# Substitutions in a minibinder against UPF0235 protein TEU_07805

The target is UPF0235 protein TEU_07805.

Target sequence: MGAKFLKDTKDGALLLIYVQPKAKKNGIEGVDEWRGRLKVRIQAPPVEGKANREVVKFFSKMLGADVEIVGGETSREKTLLIRGLSAEEVRKKLGL

Starting binder sequence: GFSAEKREFEDEDGEEIIYYVFDVEDDDGDKFRLPARSEEQAKRDLGDTKSFKEYKDEYLKVFQ

Predicted starting complex, target first:
């Protein structure tokens, strides 16, 4: 429950991720306990806009919810807002 | 069709971030929603999608 990479807000759940581009396929790699972020492999070239699009597409399909990048648009450390779900609902959907 | 929805998010410092969410179809035919806060972000994140190419002027006018 107390996962550092997920928290509730009035607008939905925040999901803190660390993105590794140039992957062969999209996937959750694991938890970076030090950074408090979910490590995510993204099938996209290391061009900012392409990785962002793949991140949003990957999580919106997985969670069945609107996913918005609200921090770190030009960084590998990104903050996602998941609208309409609680942090607990997101955790369950991610299989964590 | 073209669709844009204005949204707001309050960041950790209490600042209101205003952005727009677009209905997007990519070159693979996948449909999803993508946010952008500026013309620059829209061009960067959406610029090579089928939806952006088809409705380019509409996307850019959102931020004017």
């Amino acid at each position: 429950m107390g996962a550092k990479f997920l928290k509730d807000t009035k607008d939905g759940a925040l999901l803190l991720i660390y993105v590794q581009p140039k992957a062969k396929k999209n996937g959750i790699e694991g938890v970076d306990e030090w950074r408090g972020r979910l490590k995510v492999r993204i099938q996209a070239p290391p061009v900012e806009g392409k990785a962002n699009r793949e991140v949003v597409k990957f999580f919106s399909k997985m969670l069945g919810a609107d996913v918005e990048i609200v921090g770190g648009e030009t960084s590998r450390e990104k903050t996602l807002l998941i609208r309409g779900l609680s942090a607990e609902e997101v955790r369950k959907k991610l299989g964590l | 069709g073209f669709s844009a929805e204005k949204r707001e998010f309050e960041d950790e410092d209490g600042e209101e971030i205003i952005y727009y969410v677009f209905d997007v179809e990519d070159d693979d035919g996948d449909k999803f929603r993508l946010p952008a806060r500026s013309e620059e972000q829209a061009k960067r994140d959406l610029g090579d999608t089928k939806s952006f190419k088809e409705y380019k002027d509409e996307y850019l006018k959102v931020f004017q």

Every structure here is a computed model, and every binding outcome is a prediction rather than a measurement.

## Methionine in place of Leu34

Binder Leu34, on the third strand, rests against Arg53 and Val56 of a target helix. Methionine presumably makes the binder superior to the starting design, and this mutant becomes the current lead. Met34 keeps those contacts and also reaches target Asn52, perhaps because an unbranched, flexible side chain fits the helix surface more closely.

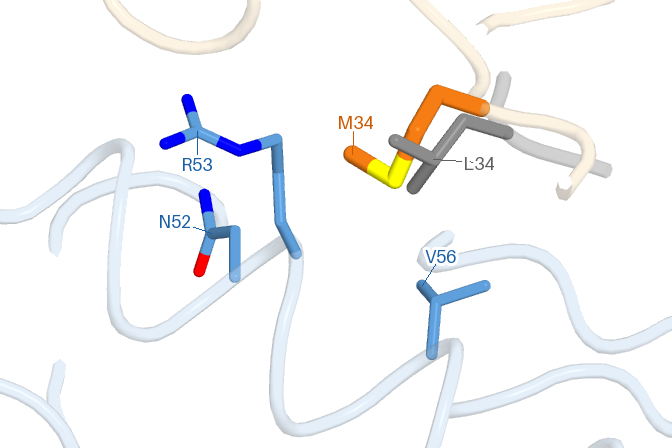
Methionine in place of Leu34, near target Asn52, Arg53 and Val56, with the old side chain gray, the new one orange and target residues blue. In every panel, a dashed line is a polar contact in that particular model; a bond that most other predictions lack is treated as absent in the text.

## Glutamate in place of Arg37

Arg37, in a binder loop, forms a salt bridge with target Glu73. The glutamate mutant's predicted grip is far looser than before, so arginine stays. No reliable bound arrangement emerges. Reversing the charge probably turns attraction to Glu73 into repulsion.

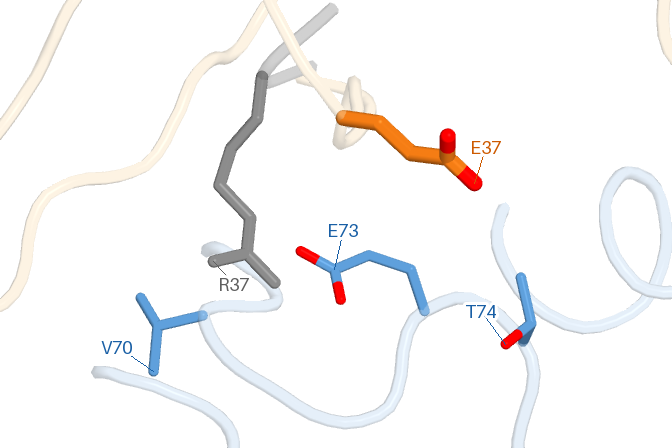
Glutamate in place of Arg37, near target Val70, Glu73 and Thr74.

## Tyrosine in place of Phe9, glutamate in place of Asp48

Phe9, on the binder's first strand, lies against target Leu14, Val70 and Leu81, while binder loop residue Asp48 pairs with target Arg53. For this double mutant, we'd expect binding to be much weaker than the current lead's, and both substitutions are dropped. The complex cannot be modeled with confidence. A hydroxyl on a nonpolar patch or a longer acid could be responsible, but their effects cannot be separated.

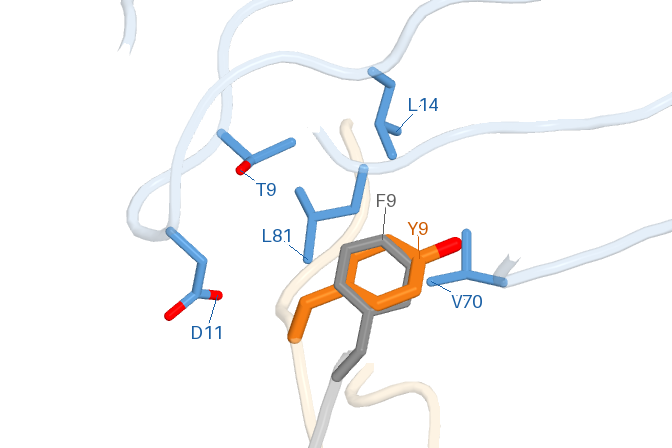
Tyrosine in place of Phe9, near target Thr9, Asp11, Leu14, Val70 and Leu81.

## Phenylalanine in place of Leu46

Leu46, in the binder's first helix, only grazes target Arg53. Of the current lead and the phenylalanine mutant, the better predicted binder is the mutant, which takes over. The ring is just as peripheral, so direct contact does not explain the gain. Elsewhere, some contacts fade while binder Asp30 pairs with target Lys61 and binder Arg44 meets target Gly49, suggesting a small repositioning.

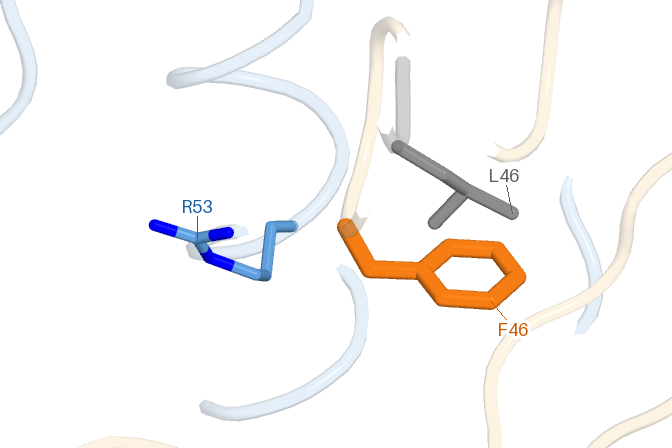
Phenylalanine in place of Leu46, near target Arg53.

## Asparagine in place of Pro35

Pro35, on the binder's third strand, sits against Glu68 of a target strand. With asparagine there, the interface is plausibly more stable, and the substitution is carried forward. Asn35 keeps the Glu68 contact and adds a hydrogen bond to the backbone of target Ile69. Proline has no hydrogen to donate, so asparagine probably suits this exposed stretch of backbone better.

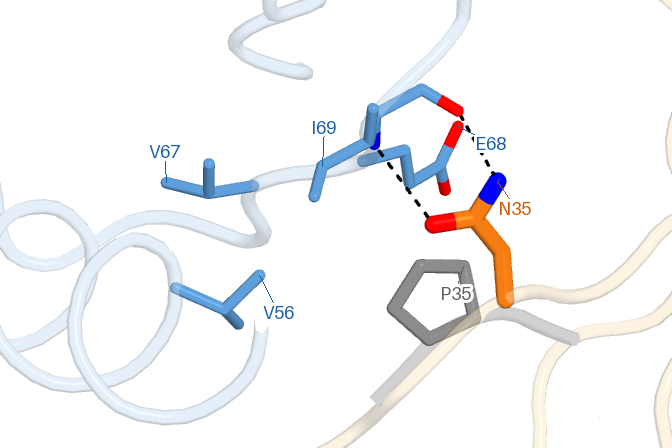
Asparagine in place of Pro35, near target Val56, Val67, Glu68 and Ile69.

## Arginine in place of Glu12

Binder loop residue Glu12 makes a salt bridge with target Lys7. Arginine presumably leaves binding on par with the current lead's, and it is not adopted. Arg12 finds no lasting partner on the target. The lost bridge seems to be worth little, as is common for charge pairs exposed to water.

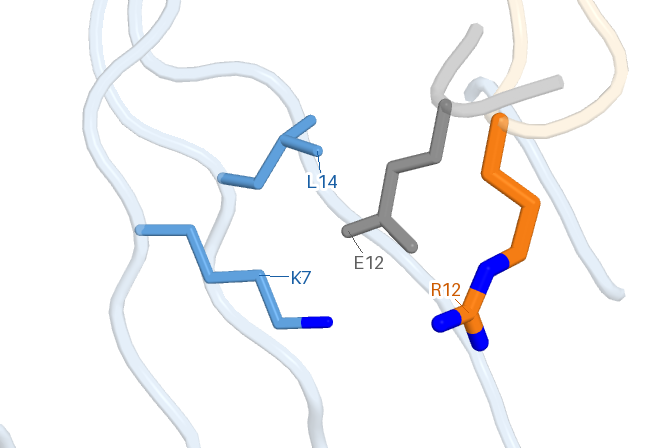
Arginine in place of Glu12, near target Lys7 and Leu14.

## Arginine in place of Asn35

Binder Asn35 touches target Glu68 and hydrogen-bonds to the Ile69 backbone. The arginine mutant's modeled grip is much looser than before, so asparagine remains. Arg35 preserves those interactions, touches target Val70 and pairs with target Glu73. However, binder Phe9, Tyr19 and Val21 lose packing against target Leu14, Val70 and Glu68, respectively. The long side chain may gain its contacts by displacing the binder's sheet.

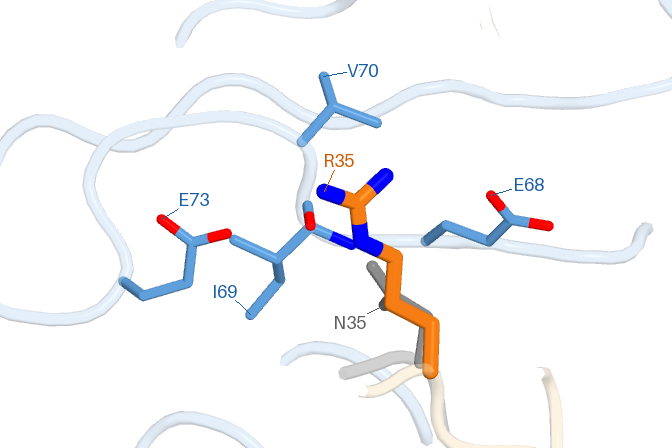
Arginine in place of Asn35, near target Glu68, Ile69, Val70 and Glu73.

## Alanine in place of Phe9, leucine in place of Phe46

Binder Phe9 covers target Leu14, Val70 and Leu81, whereas binder Phe46 hardly reaches target Arg53. For this mutant, we'd expect stronger binding than the current lead's, and both substitutions are kept. Ala9 leaves the nonpolar patch and touches target Asp11, and the restored Leu46 now presses against Arg53. Binder Glu10 gains a backbone hydrogen bond to target Asp11. Removing the ring at position 9 may let the first strand settle closer, but neither substitution can be credited alone.

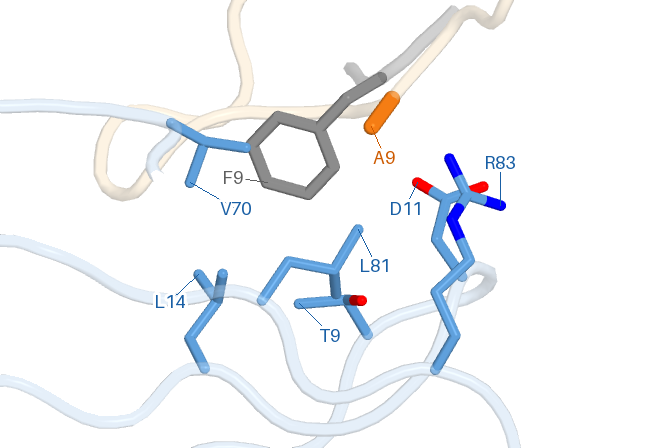
Alanine in place of Phe9, near target Thr9, Asp11, Leu14, Val70, Leu81 and Arg83.

## Glycine in place of Asn35

The side chain of binder Asn35 lies along target Glu68 and Ile69. Between the current lead and the glycine mutant, the predictions favor the lead, which stands. Gly35 makes a backbone hydrogen bond to Glu68, but the bond to Ile69 disappears, and binder Arg7 and Tyr19 lose their polar links to Glu68. Asparagine probably helps hold this whole region in position.

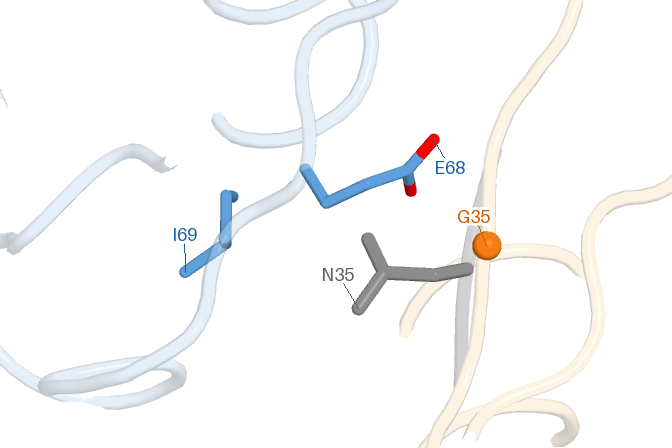
Glycine in place of Asn35, near target Glu68 and Ile69.

## Serine in place of Leu46

In the current lead, binder Leu46 leans on target Arg53. With serine, the interface is plausibly far less stable, so leucine is retained. The model gives no dependable placement for the binder. Since leucine and phenylalanine both serve here, even with little target contact, hydrophobic bulk may be needed to support the binder's own helix.

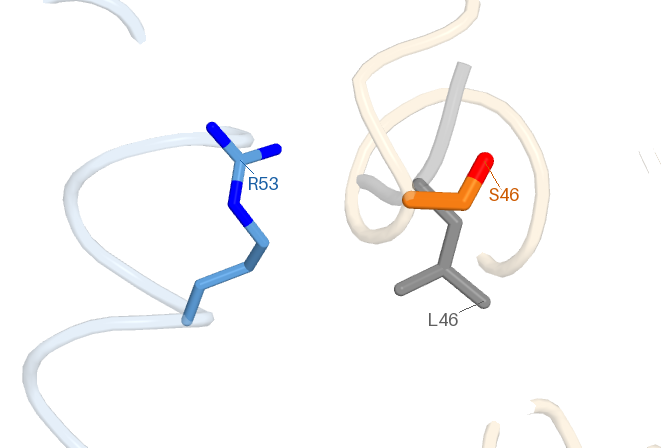
Serine in place of Leu46, near target Arg53.

## Proline in place of Asn35

Binder Asn35 links to the backbone of target Ile69 while resting on Glu68. Restoring proline presumably makes the binder markedly inferior to the current lead, and the mutant is set aside. Pro35 touches Glu68 only, and distant contacts lapse, including binder Glu16's salt bridge with target Lys10. Taken together, the substitutions here suggest a need for a compact side chain that can hydrogen-bond.

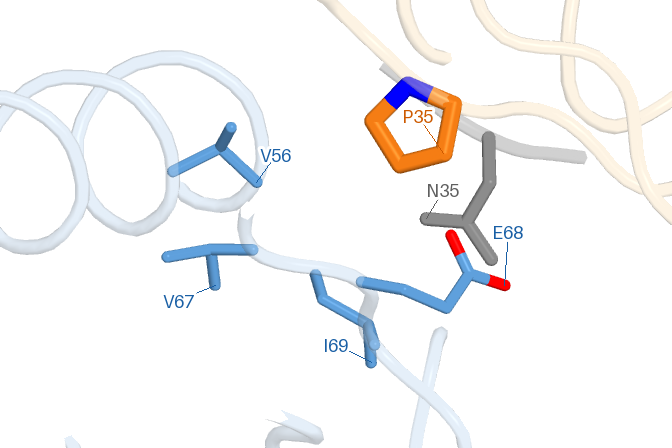
Proline in place of Asn35, near target Val56, Val67, Glu68 and Ile69.

## Lysine in place of Asp45

Asp45, in the binder's first helix, nestles against target Gly49 and Asn52, hydrogen-bonds to Asn52 and has a backbone-mediated hydrogen bond with target Arg53. The lysine mutant's computed grip is far looser than before, so aspartate stays. No trustworthy complex results. A long, positive side chain probably fits poorly in this close approach to a helix bearing basic residues.

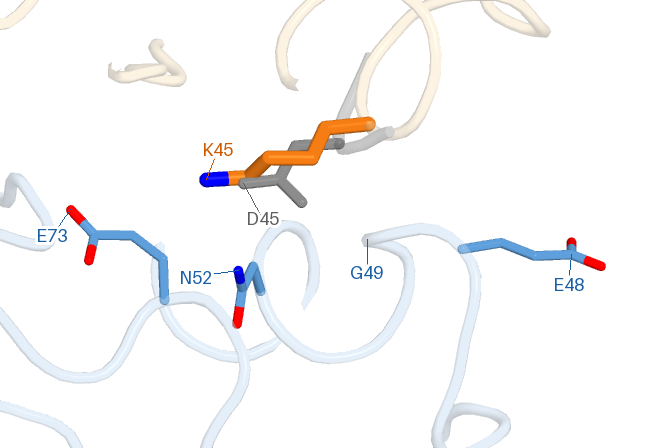
Lysine in place of Asp45, near target Glu48, Gly49, Asn52 and Glu73.

## Lysine in place of Glu12

Binder Glu12 now pairs with target Arg37, hydrogen-bonds to target Thr79 and makes a backbone hydrogen bond with target Lys7. For the lysine mutant, we'd expect binding on par with the current lead's, so the lead is unchanged. Lys12 retains only the backbone bond, again suggesting that this side chain's interactions are dispensable.

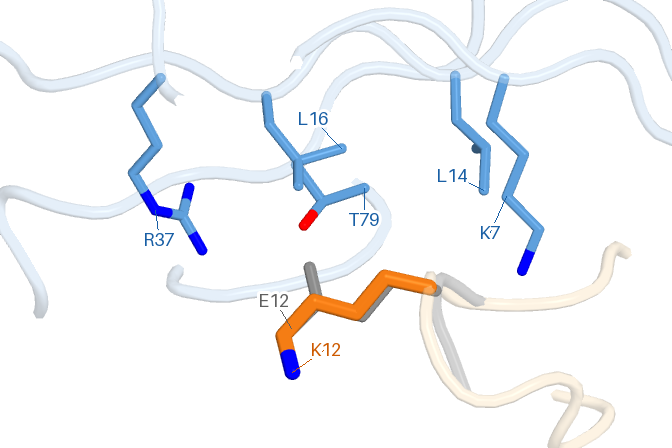
Lysine in place of Glu12, near target Lys7, Leu14, Leu16, Arg37 and Thr79.

## Glutamine in place of Glu8, arginine in place of Phe32

Glu8, on the binder's first strand, makes a backbone hydrogen bond with target Arg83. Phe32, on its third strand, lies across target Arg53 and Lys57. Of the current lead and this mutant, the better predicted binder is the lead, so neither substitution is kept. Gln8 preserves the backbone bond. Arg32 keeps the packing and hydrogen-bonds to the Arg53 backbone, but brings positive charge close to Lys57. Repulsion is a reasonable suspect, though the glutamine could also contribute.

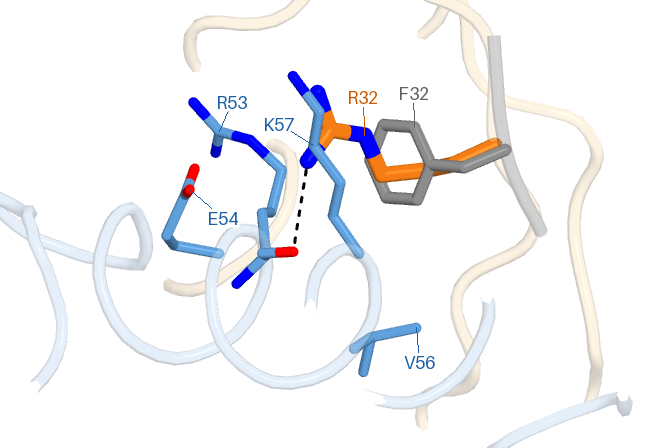
Arginine in place of Phe32, near target Arg53, Glu54, Val56 and Lys57.

## Leucine in place of Glu10

Glu10, on the binder's first strand, touches target Lys10 and makes a backbone hydrogen bond with target Asp11. With leucine, the interface is plausibly as stable as before, and glutamate is left in place. Leu10 reproduces these interactions, which apparently need no charge, although binder Glu16 loses its bridge to target Lys10.

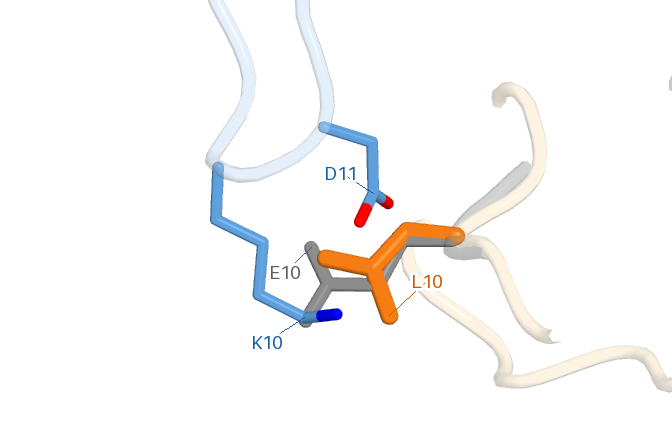
Leucine in place of Glu10, near target Lys10 and Asp11.

## Serine in place of Asp30

Asp30, on the binder's third strand, forms a salt bridge with target Lys57. Serine presumably leaves the binder level with the current lead, and it is not taken forward. Ser30 hydrogen-bonds to the same lysine. That may suffice because binder Asp26 and Asp28 also offer Lys57 negative charge.

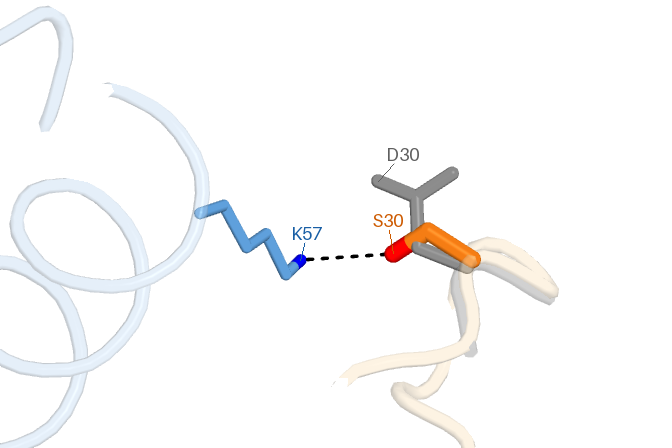
Serine in place of Asp30, near target Lys57.

## Aspartate in place of Glu12

Binder Glu12 contacts target Lys7, Arg37 and Thr79. The aspartate mutant's predicted grip is no tighter or looser than before, so the current lead holds. Asp12 forms a salt bridge with Lys7 instead of Arg37 and still touches Thr79. This loop position appears tolerant of different lengths as well as either charge.

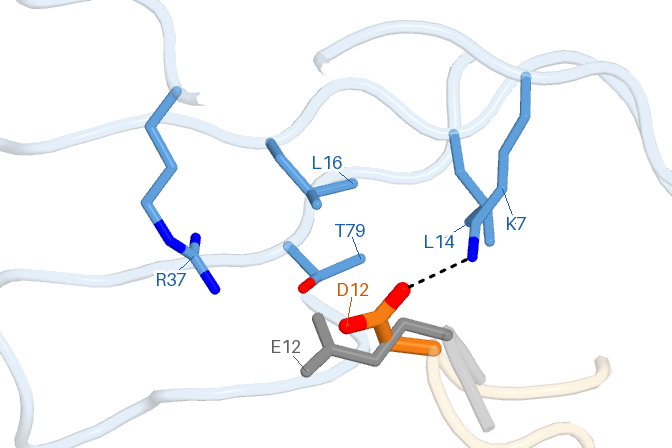
Aspartate in place of Glu12, near target Lys7, Leu14, Leu16, Arg37 and Thr79.

## Methionine in place of Glu10

Binder Glu10 lies beside target Lys10, with a backbone hydrogen bond to target Asp11. For the methionine mutant, we'd expect binding much like the current lead's, and the lead is retained. Met10 keeps the same contacts as leucine does, suggesting that the backbone matters more here than the side chain's identity.

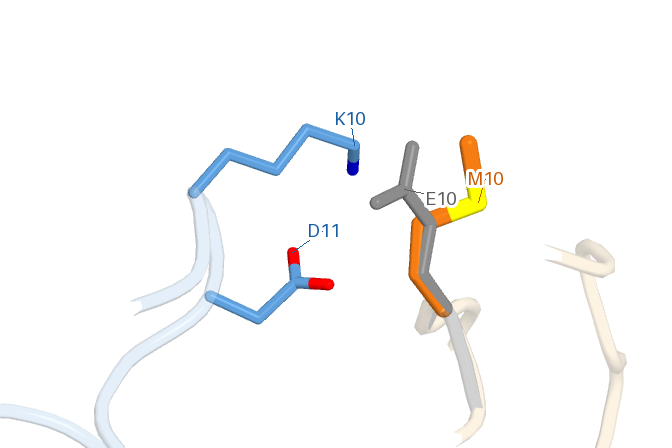
Methionine in place of Glu10, near target Lys10 and Asp11.

## Asparagine in place of Asp11

The binder's own Asp11, on its first strand, only brushes target Leu14 and Val70. Of the current lead and the asparagine mutant, neither is predicted to bind better, so aspartate stays. Asn11 is equally marginal, which probably explains why removing the charge matters so little.

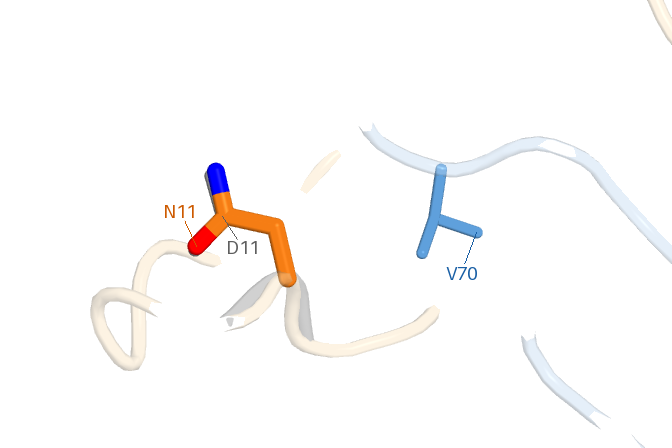
Asparagine in place of binder Asp11, near target Val70.

## The final design

The best design overall carries alanine in place of Phe9, methionine in place of Leu34 and asparagine in place of Pro35, with position 46 back to leucine. Its interface is modeled with confidence, and it is predicted to bind far better than the starting design.

Final binder sequence: GFSAEKREAEDEDGEEIIYYVFDVEDDDGDKFRMNARSEEQAKRDLGDTKSFKEYKDEYLKVFQ

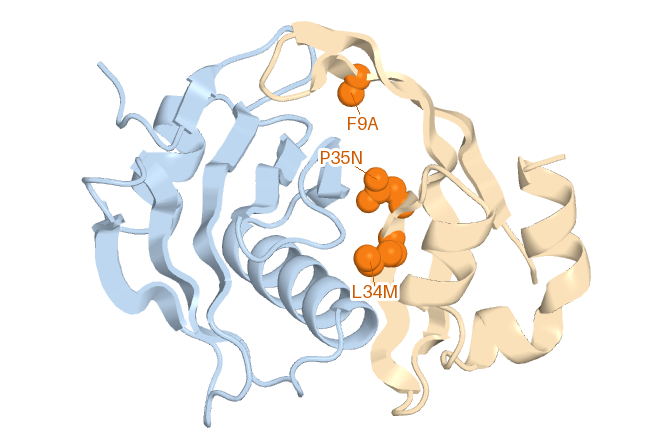
The whole final complex, with the target pale blue, the binder pale orange and side chains that differ from the start as orange spheres.

## What this target wants from a binder

Along the target helix bearing Asn52, Arg53, Val56 and Lys57, the predictions favor flexible methionine at binder position 34, a short acid at 45 and a large hydrophobic residue at 46. Binder Phe32 and a rim of aspartates complete this surface in the model. Lysine at 45 and serine at 46 are to be avoided, and probably positive charge at 32.

Along target Glu68 to Glu73, the predictions favor asparagine at binder position 35, bonded to the Ile69 backbone, over proline, glycine or arginine. They also favor keeping arginine at 37 opposite Glu73, where an acid is heavily penalized.

Alanine at binder position 9 is favored in combination with Leu46, while tyrosine there together with glutamate at 48 fares badly. Binder positions 10, 11, 12 and 30 tolerate the substitutions tried, with no predicted gain in binding.